Shaping a minibinder against a plant RNA polymerase subunit

How does a small helical protein settle onto a surface where greasy side chains, exposed backbone and charges lie side by side? Covering hydrocarbon is rewarded, but every polar group stripped of its water needs a new partner. That is the problem posed by a site built largely of strands on our target, a DNA-directed RNA polymerase subunit from flowering plants.

The target sequence is: MEGLKVSDANLVVYVHPSKSNKVPQAVLRELSSLLFRFNESFDGVVLAYDVQIQDKIAKILPGFHPYFGVKLKAKLLLFAPKPNMLLEGKVVKLTERSIHVIVLGFSSAIITVEDIREDFNHKIKHGDELFASRSQKRHVIKVGTMIRFLVKSFDEERLHISGSLLPANTGSIRWLARHSEDFSVSDRSTRKRSESEGELVGGETYSLNNDHQIKKSKKHRIRE

The starting binder, 63 residues long, is: MDKEFYKLLKENRRLEAEYLVSVENGSPKTEELKQKVIDTIYEMEKYEDYEKILKGEGIPDLN

Every structure and verdict here reflects a computed view of the interface rather than a laboratory measurement. Each candidate makes one mutation in the template, our best binder so far.

May I ask whether Glu16Gly, in the first helix, is bad news for predicted binding? No, it is very good news. Glutamate rests against the target's Ala48, whereas glycine hardly reaches it. Meanwhile the binder's Asn12 gains a hydrogen bond to the backbone of target Leu47, and its Arg13 and Ala17 meet target Tyr49 and Asp50. Glycine usually costs a helix stability, but here it seems to allow a closer approach. This candidate becomes the template.

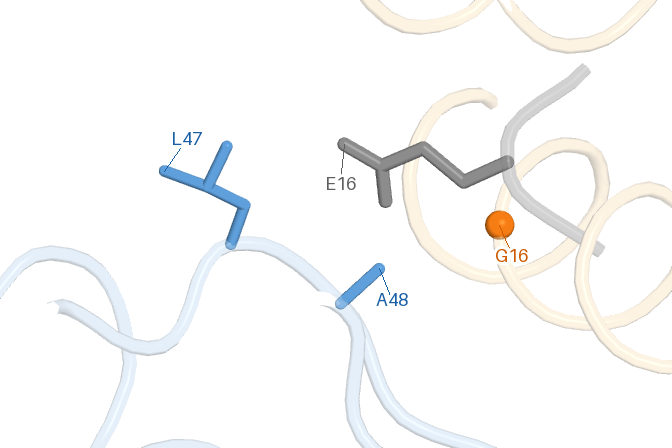
Glu16Gly is shown near target Leu47 and Ala48, with the old side chain gray, the new residue orange and the target's residues blue. Dashes in these pictures mark polar contacts in a single prediction; only those that persist from model to model count as bonds in the text.

Would you say Lys55Asp, in the third helix, pushes predicted affinity up or down? Neither, it seems. Lysine only grazes target Arg37, while aspartate forms a salt bridge with target Arg221. That pairing, outside the main site, brings no evident advantage, so lysine stays.

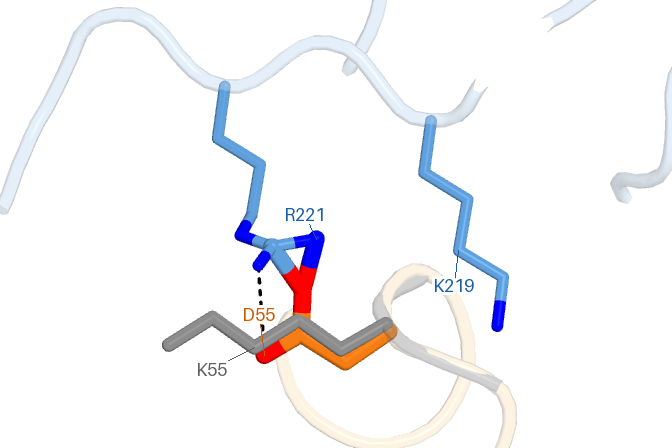
Lys55Asp is shown with target Lys219 and Arg221, the old binder overlaid on the new pose.

With Gly16Ile, is modelled binding increased, decreased or unchanged? Greatly decreased. Isoleucine presses against target Ala48 and Leu77, but the binder shifts, and its Asn12, Arg13 and Ala17 lose the contacts they gained with glycine. The branched side chain probably acts as a wedge. We keep glycine.

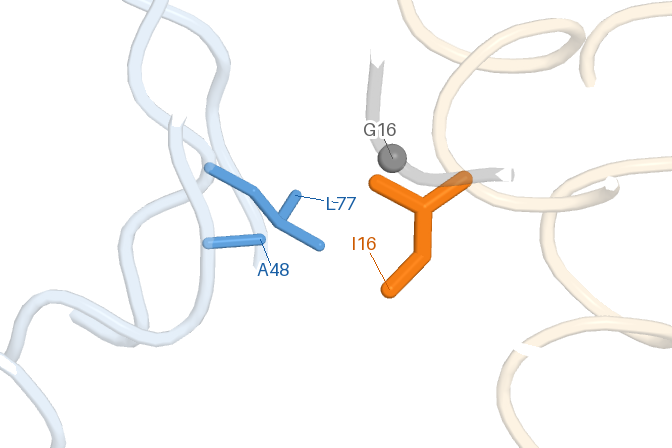
Gly16Ile is shown beside target Ala48 and Leu77.

Is Arg13Phe, in the first helix, bad news for predicted binding? Yes, very bad. Arginine lies against target Tyr49, and we might expect an aromatic ring to do likewise, yet this candidate cannot be placed reliably on the target. Arginine's flexibility or polar tip may matter, but we have no trustworthy new contacts to tell us. Arginine stays.

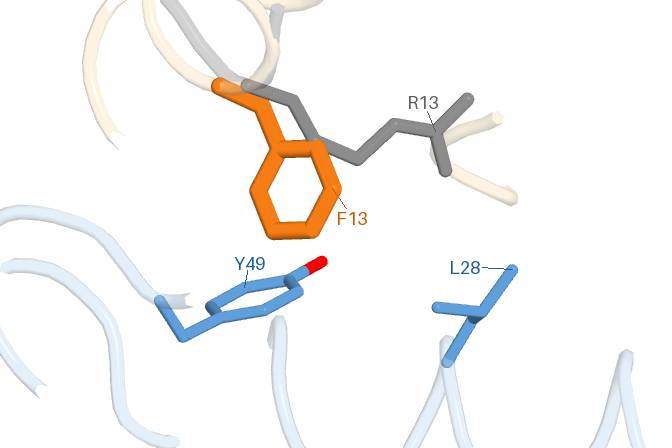
Arg13Phe is overlaid on the template's pose, near target Leu28 and Tyr49.

Which way does Glu57Gln, in the loop after the third helix, move expected affinity? Neither way, apparently. Both side chains merely brush target Arg37, suggesting that the negative charge contributes little. The template stands.

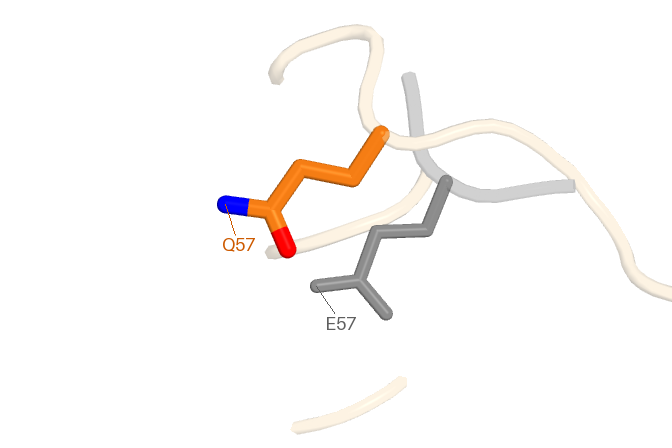
Glu57Gln is shown with no target residue close enough to draw.

How would you classify predicted binding after Tyr50Phe, in the third helix? Increased. Tyrosine touches target Phe36 and Gly105 and hydrogen-bonds to the backbone of Leu104. Phenylalanine gives up that bond and sits against target Phe36 and Phe106, while binder Ile41 also reaches Phe106. A plain ring plausibly suits this aromatic patch better than one whose hydroxyl must shed water. We carry Phe50 forward alongside Gly16.

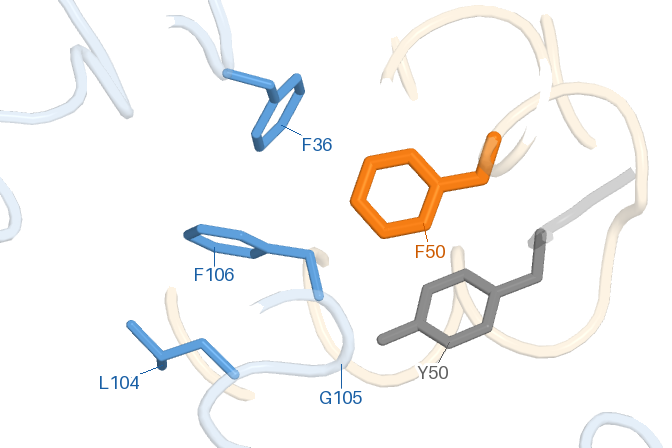
Tyr50Phe is shown among target Phe36, Leu104, Gly105 and Phe106.

Does Glu48Asn, in the same helix, spell bad news for modelled binding? No, neither good nor bad. Neither residue keeps a lasting contact with the target, so the interface presumably hardly notices the lost charge. Glutamate remains.

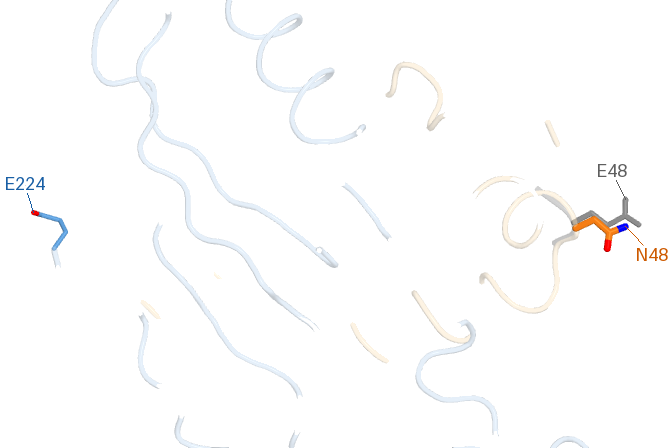
Glu48Asn is shown with target Glu224.

In your opinion, does Glu57Trp send computed affinity up or down? Neither, it appears. In this template the backbones of binder Glu57 and Ile53 hydrogen-bond to target Arg37. Both bonds disappear and tryptophan finds no steady partner, which suggests that those bonds are dispensable. We leave the template alone.

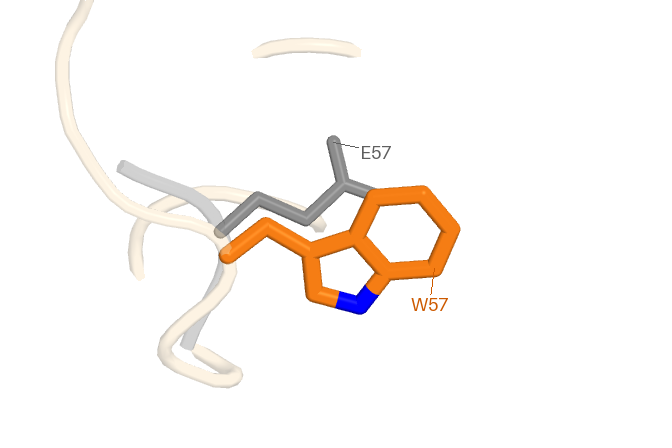
Glu57Trp is shown without any target residue in drawing range.

Does Ile41Leu, in the second helix, leave predicted binding increased, decreased or unchanged? Increased. Isoleucine contacts target Phe36, Leu47, Leu104 and Phe106, while leucine keeps only Phe36 and Leu104. Elsewhere, however, binder Arg13 gains hydrogen bonds to the side chain and backbone of target Tyr49, and binder Glu24 forms a salt bridge with target Lys75. Moving the branch away from the backbone may let the whole binder seat better. Leu41 joins the template.

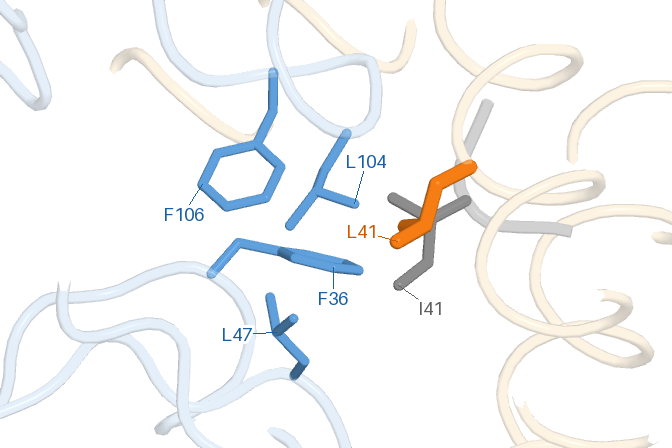
Ile41Leu is shown among target Phe36, Leu47, Leu104 and Phe106.

May I ask whether Ala17Ser, in the first helix, hurts expected binding? It neither hurts nor helps. Alanine skims target Tyr49 and Asp50, and serine makes a hydrogen bond to Asp50. The bond perhaps only repays what both groups lose in leaving water. Alanine stays.

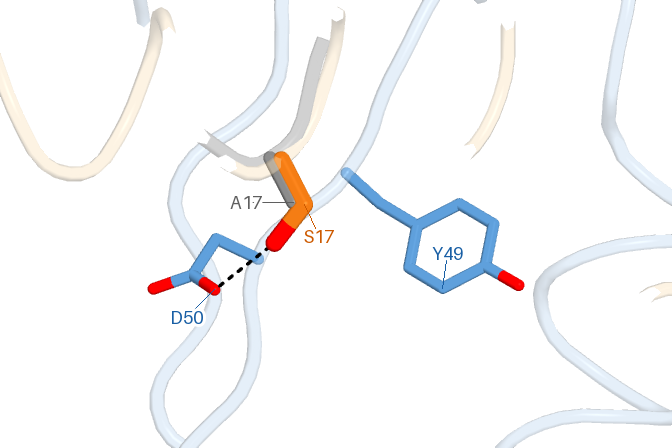
Ala17Ser is shown beside target Tyr49 and Asp50.

Does Val23Ile, farther along that helix, raise or lower predicted affinity? Neither, it seems. Either side chain leans on target Val6, though with isoleucine the binder's Tyr19 loses its own contact there. The extra carbon may simply redistribute the packing, and we retain valine.

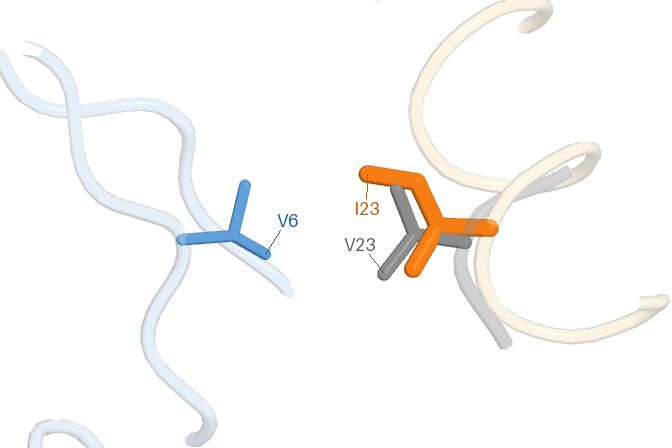
Val23Ile is shown next to target Val6.

With Phe50 and Leu41 now in the binder, how would you classify modelled binding after Gly16Ile? Sharply decreased again. Where glycine scarcely meets target Ala48, isoleucine contacts both Ala48 and Leu77. Binder Arg13 finds the backbone of target Leu47 but loses its entire hold on Tyr49. Bulk here seems to displace a useful neighbor in either template, so glycine remains.

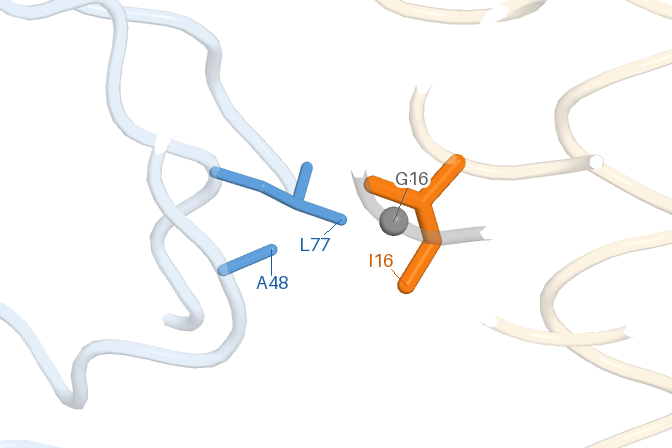
Gly16Ile is shown in the current template with target Ala48 and Leu77.

Is Glu24Val, late in the first helix, bad news for predicted binding? No, nor is it good. Valine still touches target Lys75 but cannot form glutamate's salt bridge. It also removes a negative charge close to target Asp8, so lost attraction and relieved repulsion may cancel. Glutamate stays.

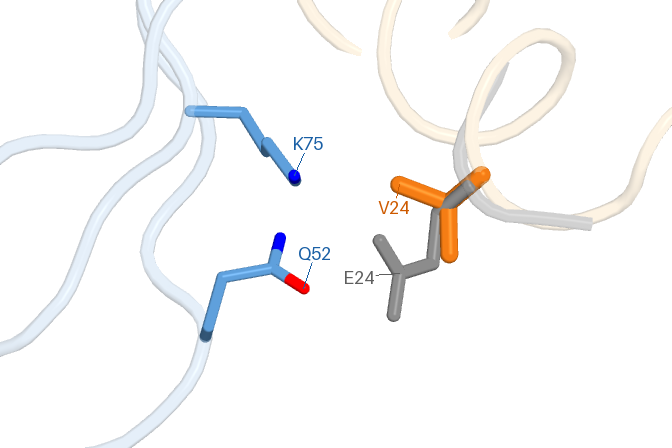
Glu24Val is shown with target Gln52 and Lys75.

Would you expect Leu20Lys, one turn earlier, to push computed affinity up or down? Down, a long way. Leucine nestles among target Val6, Ala48, Tyr49, Asp50, Lys75, Leu76 and Leu77. Lysine instead lies along Val6, Ser7 and Lys75 and forms a salt bridge with Asp8, while binder Glu24 loses its pairing with target Lys75. The new bridge apparently cannot pay for vacating a largely nonpolar seat. We keep leucine.

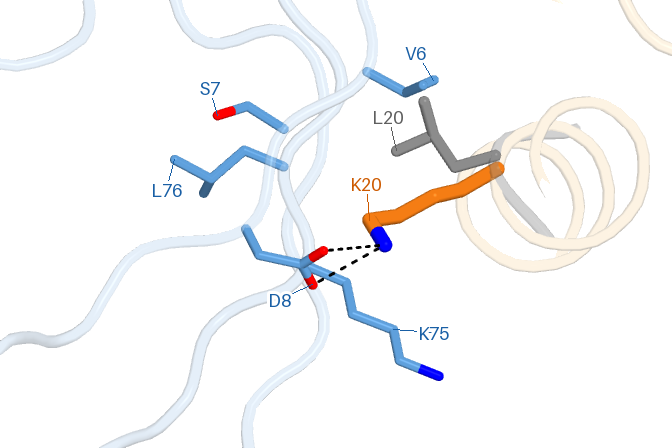
Leu20Lys is shown with target Val6, Ser7, Asp8, Lys75 and Leu76, the old binder overlaid on the new pose.

Back in the loop, is predicted binding increased, decreased or unchanged by Glu57Asp? Essentially unchanged. Glutamate here only grazes target Arg37, while aspartate hydrogen-bonds to it through the binder's backbone. This bond again seems to count for little, and the template stands.

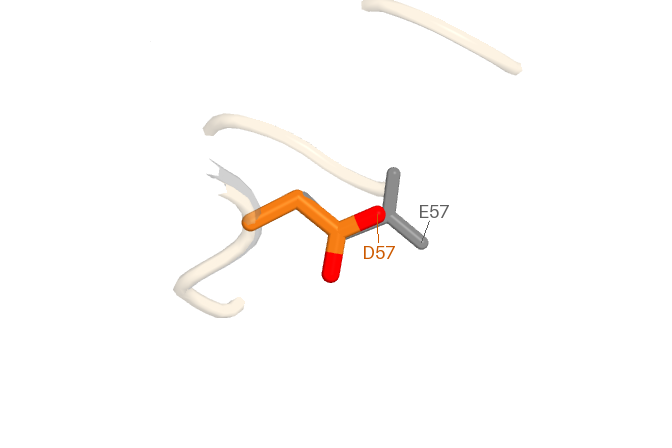
Glu57Asp is shown with no target residue near enough to include.

Is Tyr19Gln, in the first helix, bad news for modelled binding? No, neither good nor bad. Tyrosine covers target Val6 and Leu77, whereas glutamine just reaches Leu77. The contacts do not explain why that loss is tolerated. Tyrosine stays.

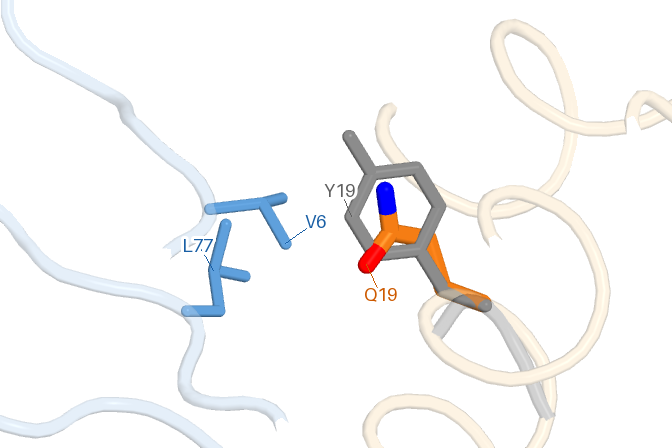
Tyr19Gln is shown beside target Val6 and Leu77.

The best candidate overall combines Glu16Gly, Tyr50Phe and Ile41Leu. Its interface is modelled with confidence, and its predicted binding is far better than that of the starting binder.

Its sequence is: MDKEFYKLLKENRRLGAEYLVSVENGSPKTEELKQKVIDTLYEMEKYEDFEKILKGEGIPDLN

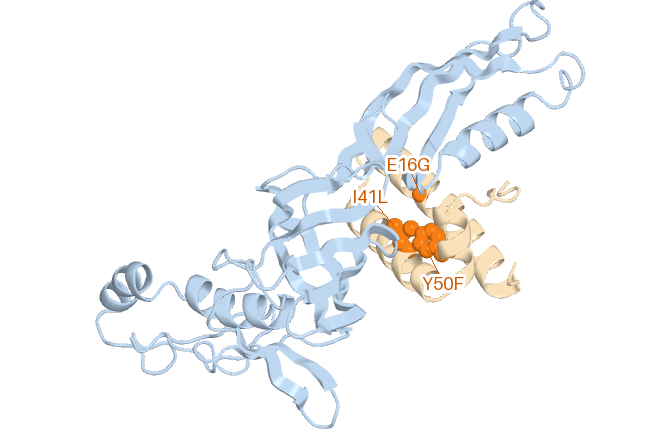
The whole final complex is shown with the target pale blue, the binder pale orange and the side chains that differ from the start as orange spheres.

So what does this target want? Along the binder's first helix, the predictions favor glycine at position 16, leaving room opposite target Ala48, leucine at 20 to fill the seat around target Val6 and Leu77, and arginine at 13 against target Tyr49. At the patch formed by target Phe36, Leu104 and Phe106, they favor leucine at binder position 41 and phenylalanine at 50. Binder Tyr42 hydrogen-bonds to the target's backbone and binder Glu45 pairs with target Lys90, though no candidate tests either.

The predictions are indifferent to the mutations tried at binder positions 17, 19, 23, 24, 48, 55 and 57, even those that add a hydrogen bond or salt bridge. They favor a close, well-shaped nonpolar fit, and they argue against glutamate or isoleucine at 16, phenylalanine at 13 and a charged lysine at 20.